# Designing a helical minibinder against a Ruminococcus transcriptional regulator

The starting design is a 69-residue minibinder that lays two helices against a transcriptional regulator from Ruminococcus.

Target: MVRLKELNPEPIRQCTIIKQKGRCSPVEVESLEVEWIAVLDRFNKLNARYKVEGLPRPEFMLLHLIAKSPSGAVKISELAAALEVTTPAVSKLLKSLEEKCAVSRVSDITDRRITYITMTKAGRQLYDRALQARRRIGLSVMERIGEQAYKQLFEQMQILYQAFEDALTDQDSDI

Starting binder: DDDDDAMLRLYRLSKAVDKAKDELEEALREVEKSHSHSEKARRRRRLLRMMIHFAEIAKILLFLLEALQ

In silico complex, binder last:
């Protein structure tokens, strides 16, 4: 192991030069933000192009919830609770899925006011294709940025979480 | 149950971030409507933009994690 004494510290003159060179210009910061927005736009366009089998994200999540259900049949109220939206919002999504022949409605035997939603064979195939395509997007992103850059993205999430937590703590600082 | 479904949890988090981003964008529009050029107003605008950018980054990361499930 190299001892710290053997790594001669930089002269003050060189440290001053390094500090000046190490500072980012405002133009470099704005260029990075422009590139970030461009990546976001391209990602959104790629996601929209795939739409992945013509399936918007909320419709995919509805199929996912039905697929995960032990009985394969889910009440509209249960779907609304799981997605944290209103039942009219779920009904609108279900109408779109019915137009795709992906789901069916089934009345409860004992209470005909209760409607269960089930996935059709076409719906299962659509869900499986969408799931695979989403995974391909995720793996492609991982391959392109590499593990170190992916770890850095995770670290940014931790920074965001800490910033929110600190802000909530400061909200109580009036004491 | 829903707590064991990582894909659903990540989807819900993404929606919460979207809602927070929308509120930040509305707050930014209100500050910009005032047309104030004070140092306090400039700091507030810069903070709101930074928080919106963090929210956008968070959404992308959450979508990536959801897609990998």
């Amino acid at each position: 192991m190299v001892r710290l004494k053997e790594l001669n510290p930089e002269p003050i003159r060189q440290c001053t030069i390094i500090k000046q060179k190490g500072r980012c210009s405002p133009v470099e910061v704005e260029s990075l933000e422009v590139e970030w927005i461009a990546v976001l736009d391209r990602f959104n366009k790629l996601n929209a192009r795939y739409k992945v089998e013509g399936l918007p994200r909320p419709e995919f999540m509805l199929l996912h919830l039905i697929a995960k259900s032990p009985s394969g049949a889910v009440k509209i109220s249960e779907l609304a609770a799981a997605l944290e939206v209103t039942t009219p919002a779920v009904s609108k999504l279900l109408k779109s899925l019915e137009e795709k022949c992906a789901v069916s409605r089934v009345s409860d035997i004992t209470d005909r006011r209760i409607t269960y939603i089930t996935m059709t064979k076409a719906g299962r195939q659509l869900y499986d294709r969408a799931l695979q395509a989403r995974r391909r997007i995720g793996l492609s992103v991982m391959e392109r940025i590499g593990e170190q850059a992916y770890k850095q993205l995770f670290e940014q999430m931790q920074i965001l979480y800490q910033a929110f937590e600190d802000a909530l703590t400061d909200q109580d600082s009036d004491i | 149950d829903d707590d064991d479904d990582a894909m659903l949890r990540l989807y819900r988090l993404s929606k919460a971030v979207d809602k927070a981003k929308d509120e930040l964008e509305e707050a930014l529009r209100e500050v910009e409507k005032s047309h104030s050029h004070s140092e306090k107003a400039r700091r507030r605008r810069r903070l709101l933009r930074m928080m919106i950018h963090f929210a956008e980054i968070a959404k992308i990361l959450l979508f990536l994690l959801e897609a990998l499930q």

All structures and outcomes here are computed predictions rather than measurements.

On binder helix 1, M7, L8 and Y11 cover a patch around target M61, while R12 and K15 hydrogen-bond to the target backbone from A82 to E84. Helix 2 runs along a largely hydrophobic surface including target W36, M157 and Y150, and its E66 forms salt bridges with target R57 and R134.

Mutations are always in the binder, and each design is built from and compared with the reference, the best design so far.

## Contacts along both helices

H53N/L62K is expected to lower affinity sharply. On helix 2, H53 only grazes target E33, and L62 has no steady target contact. The variant has no reliable pose, so contacts cannot explain the loss, though a lysine replacing leucine may disturb the binder's own packing.

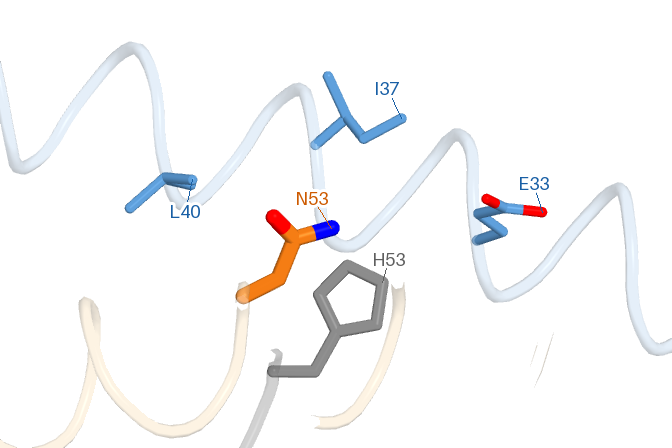
H53N near target E33, I37 and L40, with the old side chain gray, the new one orange and target residues blue. Throughout, dashed lines are the polar contacts of just the one model drawn; the text follows the consensus of the predictions, so the two can differ.

The L8I/L68V variant's affinity probably stays level with the reference. Isoleucine at 8 keeps target L65 and trades M61 and A82 for H64. Near the end of helix 2, the shorter valine keeps target G138 and L139 but loses M142. New contacts elsewhere, such as binder M50 on target F164, may offset the losses. The reference is unchanged.

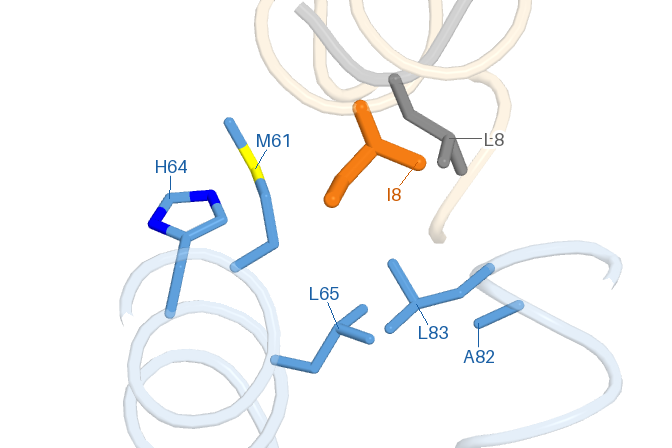
L8I beside target M61, H64, L65 and A82.

L24F/F54L boosts predicted binding and becomes the reference. Position 24 on helix 1 makes no steady target contact with either residue. On helix 2, F54 rests on target L160, whereas L54 also reaches M157, and binder M51 picks up target Y161. The flexible leucine may let the helix settle better, but an indirect contribution from F24 remains possible.

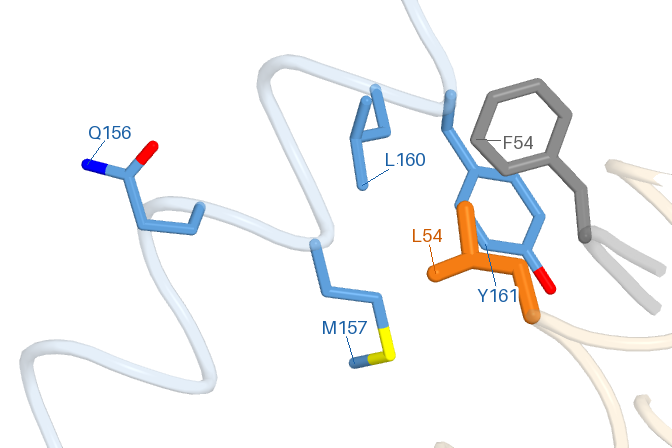
F54L beside target M157, L160 and Y161.

## Around target Y150 and R57

After L47V/L64K, the binder is predicted to show a large loss in affinity. Position 47 on helix 2 merely shifts from target F164 to L168. L64 sits against target V141 and Y150, whereas lysine only brushes N47 and Y150. Placing a charge in this greasy pocket is the likelier cost.

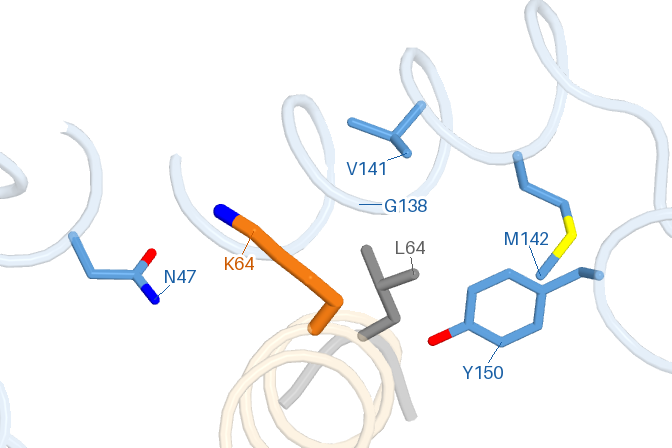
L64K among target N47, V141, M142 and Y150.

Predicted affinity after R44L/L61M stands below that of the reference. R44, early in helix 2, only skims target L168 and D172, and leucine makes no steady contact. L61 lies against target Y150 and M157, with a backbone hydrogen bond to Y150. Methionine exchanges these for L153, and binder L65 also loses target Y150, suggesting a poorer fit despite the similar hydrophobicity.

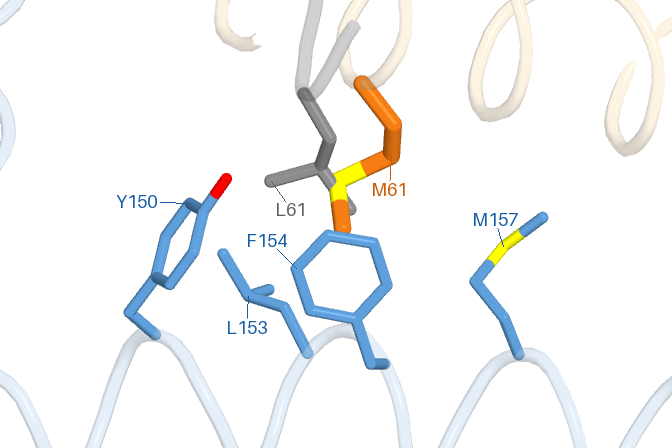
L61M beside target Y150, L153 and M157.

L8M/E66K is expected to weaken binding greatly. Methionine at 8 touches target H64 and L65, as the apparently tolerated isoleucine does. Lysine at 66 gives up the salt bridges to target R57 and R134 and puts a positive charge beside R57. The pose shifts and binder R12 loses target A82, with the charge reversal the more plausible cause.

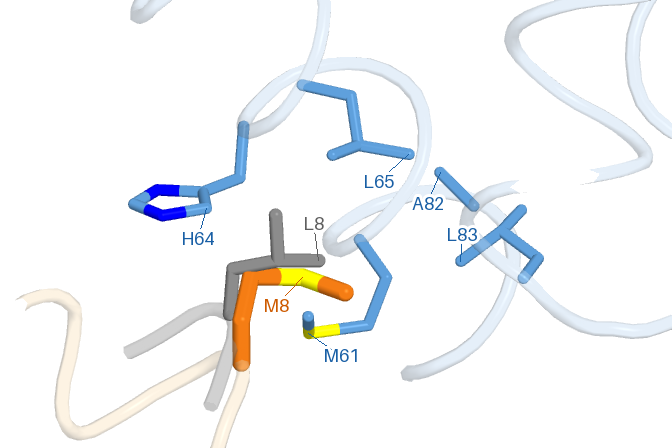
L8M beside target M61, H64, L65 and A82.

## The N-terminal region and the length of helix 2

The D5E/L8A/L54F variant's affinity probably sinks far below the reference. In the reference, D5 in the N-terminal loop hydrogen-bonds to target H64, L8 covers target M61, L65 and A82, and L54 meets target M157 and L160. No dependable pose emerges for the variant. Since the starting design docks with F54, losing the bulk of L8 is a reasonable suspect, though unproven.

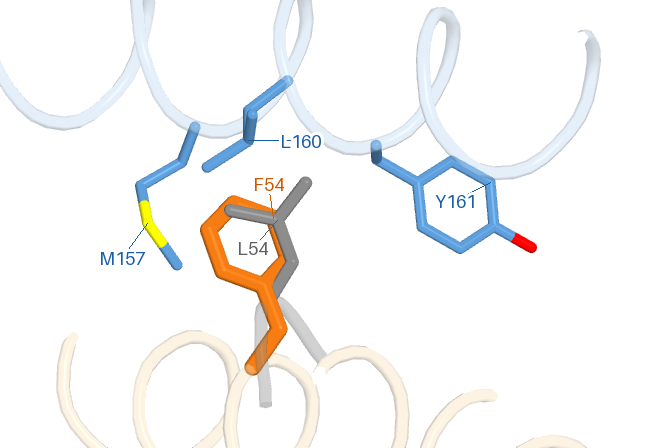
L54F beside target M157, L160 and Y161.

L47F/A67L improves modelled binding and is carried forward. Phenylalanine at 47 keeps target F164 and adds L168 and I175. Leucine at 67 keeps target R134 and extends to G138, where the absence of a side chain leaves room. Binder L64 also gains target G138 and M142. Both mutations add nonpolar contact, so either could be responsible.

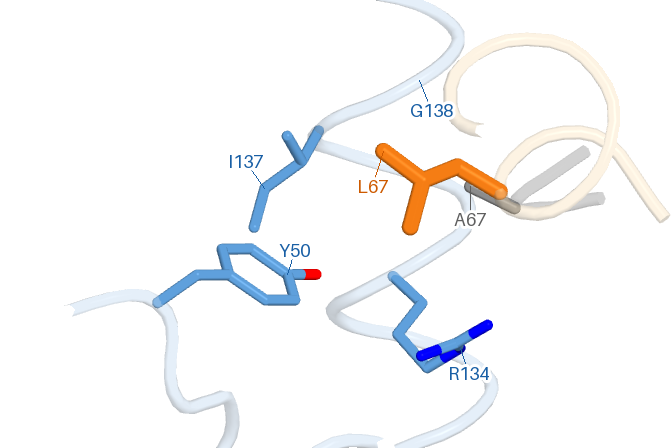
A67L beside target Y50, R134, I137 and G138.

After D2F/H53I/L64F, the binder should show a gain in predicted affinity, making this the new reference. D2 hardly reaches target A82, while phenylalanine covers L65, V74 and A82, a nonpolar patch poorly suited to aspartate. Position 53 moves from target I37 and L40 to E33 and W36. F64 meets the same target residues as leucine: G138, V141, M142 and Y150. The new packing at 2 is the most visible gain, but its effect is not isolated.

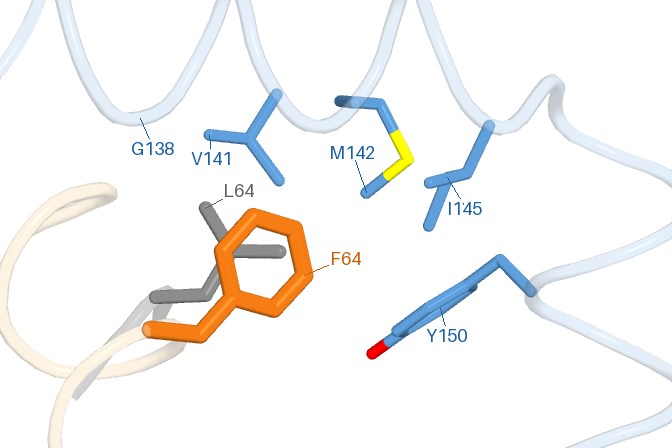
L64F among target G138, V141, M142 and Y150.

Computed affinity after F47L/I53R/L67E stands far below that of the reference. Position 47 now lacks steady target contact with either side chain. R53 forms a salt bridge with target E33 but leaves W36. E67 adds a salt bridge to target R134, which leucine simply leans on, and a hydrogen bond to target Y50. These attractive-looking pairs may not repay the cost of stripping water from charged groups.

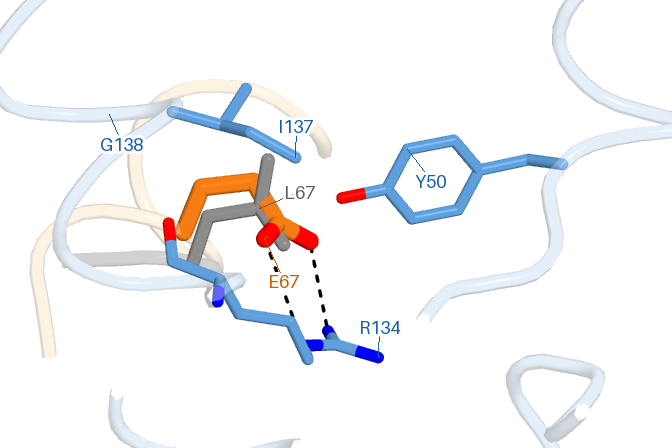
L67E beside target Y50, R134 and G138.

## Target F43 and the interface rim

E56P/I60F is expected to lower affinity. In mid-helix 2, proline keeps contact with target L40 and N44 but loses the glutamate's hydrogen bond to N44. F60 adds target L46 to the existing F43 contact. Meanwhile, binder L54 and L61 lose target L160 and M157, respectively. Proline may distort the helix, or the larger ring may displace it.

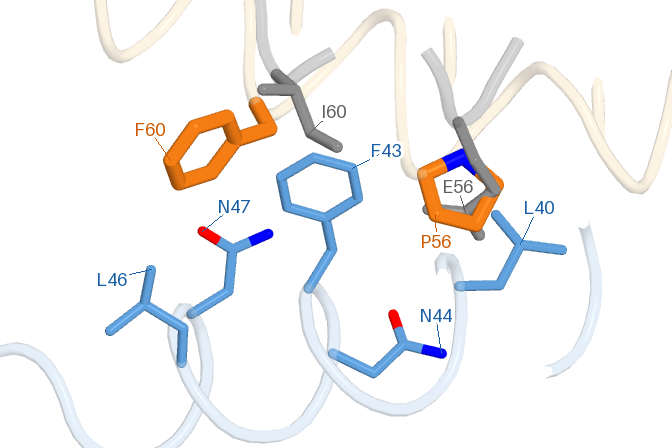
E56P and I60F beside target L40, F43, N44 and L46.

The S14W/R46Y variant's affinity probably matches the reference, which stays in place. On helix 1, tryptophan replaces serine's hydrogen bond to target R57 with packing. On helix 2, tyrosine drops the salt bridge from R46 to target E30 and finds no steady partner. The pose shifts, but neither polar contact appears essential.

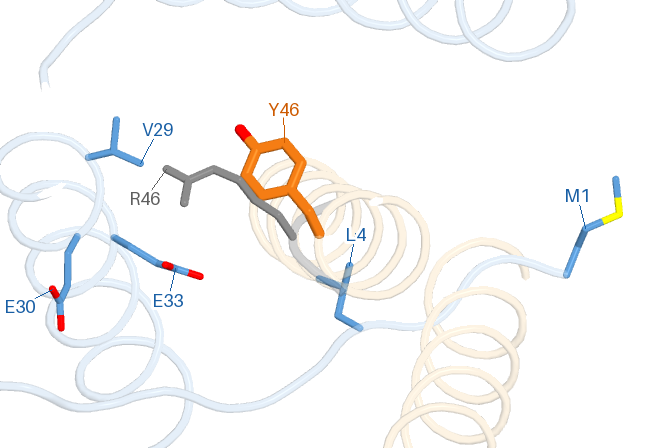
R46Y near target V29, E30 and E33.

R42Y/R44P does not appreciably alter predicted binding and is not retained. The arginines only graze target M1 and I175, respectively. Y42 gains a hydrogen bond to target E30, and P44 has no steady contact. Proline may be tolerable here because it lies early in helix 2, away from the main interface.

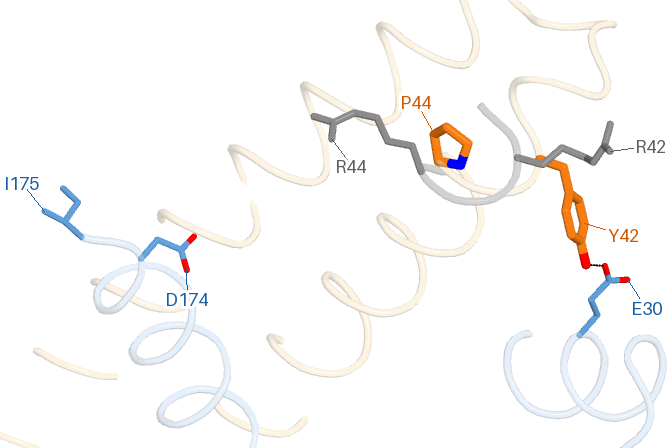
R42Y and R44P near target E30, D174 and I175.

## The pockets at target Y150 and L160

After F63L/F64V, the binder is predicted to show parity in affinity with the reference, which is kept. Leucine at 63 still rests on target R57. Valine at 64 holds target V141 and Y150 but loses G138 and M142. The pose shifts and binder L61 regains target Y150, possibly compensating. Neither position seems to require an aromatic ring.

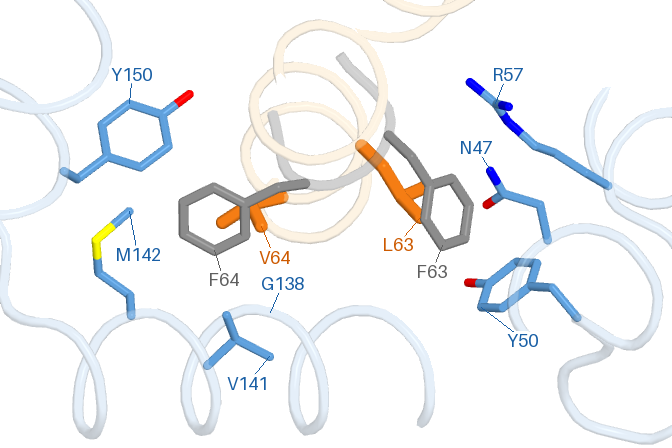
F64V and F63L near target R57, V141, M142 and Y150.

Modelled affinity after D5E/L54D stands below that of the reference. Glutamate at 5 preserves both the hydrogen bond and the packing with target H64. Aspartate at 54 keeps target L160 but loses F164, and a carboxylate against this hydrophobic surface is the more likely liability.

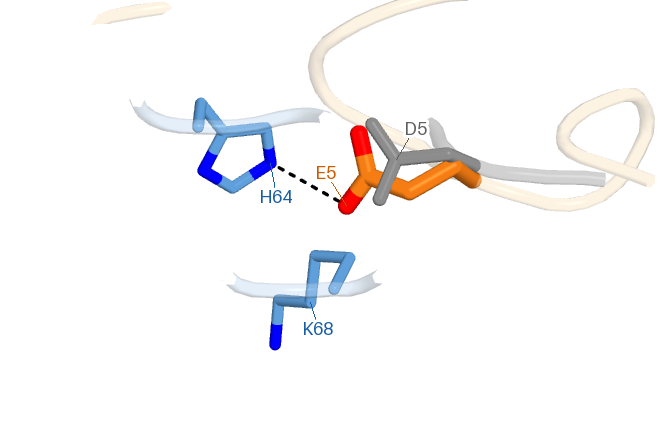
D5E beside target H64 and K68.

## What this target wants

The best design carries D2F/L24F/L47F/H53I/F54L/L64F/A67L. It has a confidently modelled interface and is predicted to bind far better than the start.

Final binder: DFDDDAMLRLYRLSKAVDKAKDEFEEALREVEKSHSHSEKARRRRRFLRMMIILAEIAKILLFFLELLQ

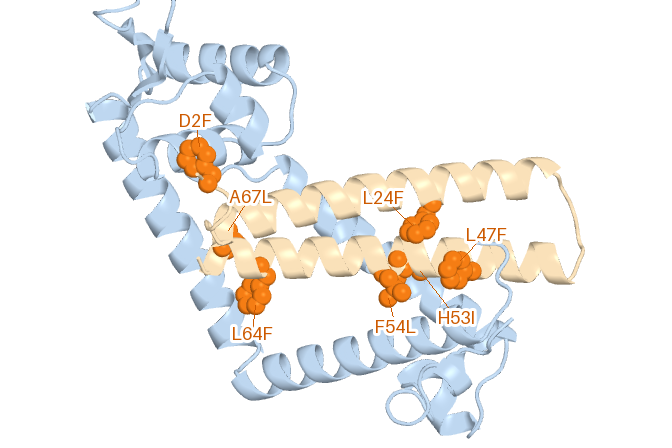
The final complex, with the target pale blue, the binder pale orange and side chains that differ from the start as orange spheres.

The predictions favor nonpolar coverage by both helices, although mutations made together leave individual contributions uncertain. Near the N-terminus, that means binder F2, M7, a sizeable aliphatic residue at 8 and Y11 over the target's M61, L65 and A82 region, with R12 and K15 reaching the nearby backbone.

On helix 2, they favor isoleucine at 53 and 57 against target W36, leucine at 54 and 61 along the target's L153 to F164 stretch, and hydrophobic residues at 64, 67 and 68 around target G138. Position 64 appears flexible in size as long as it stays nonpolar. Position 66 is best kept acidic, facing target R57 and R134, while rim positions 42, 44 and 46 look permissive.

The modelled losses argue against charges at 53, 54, 64 and 67, even where a salt bridge forms, and against lysine at 62 or 66. Alanine at 8, methionine at 61 and proline in the middle of helix 2 also appear only in designs predicted to bind more weakly.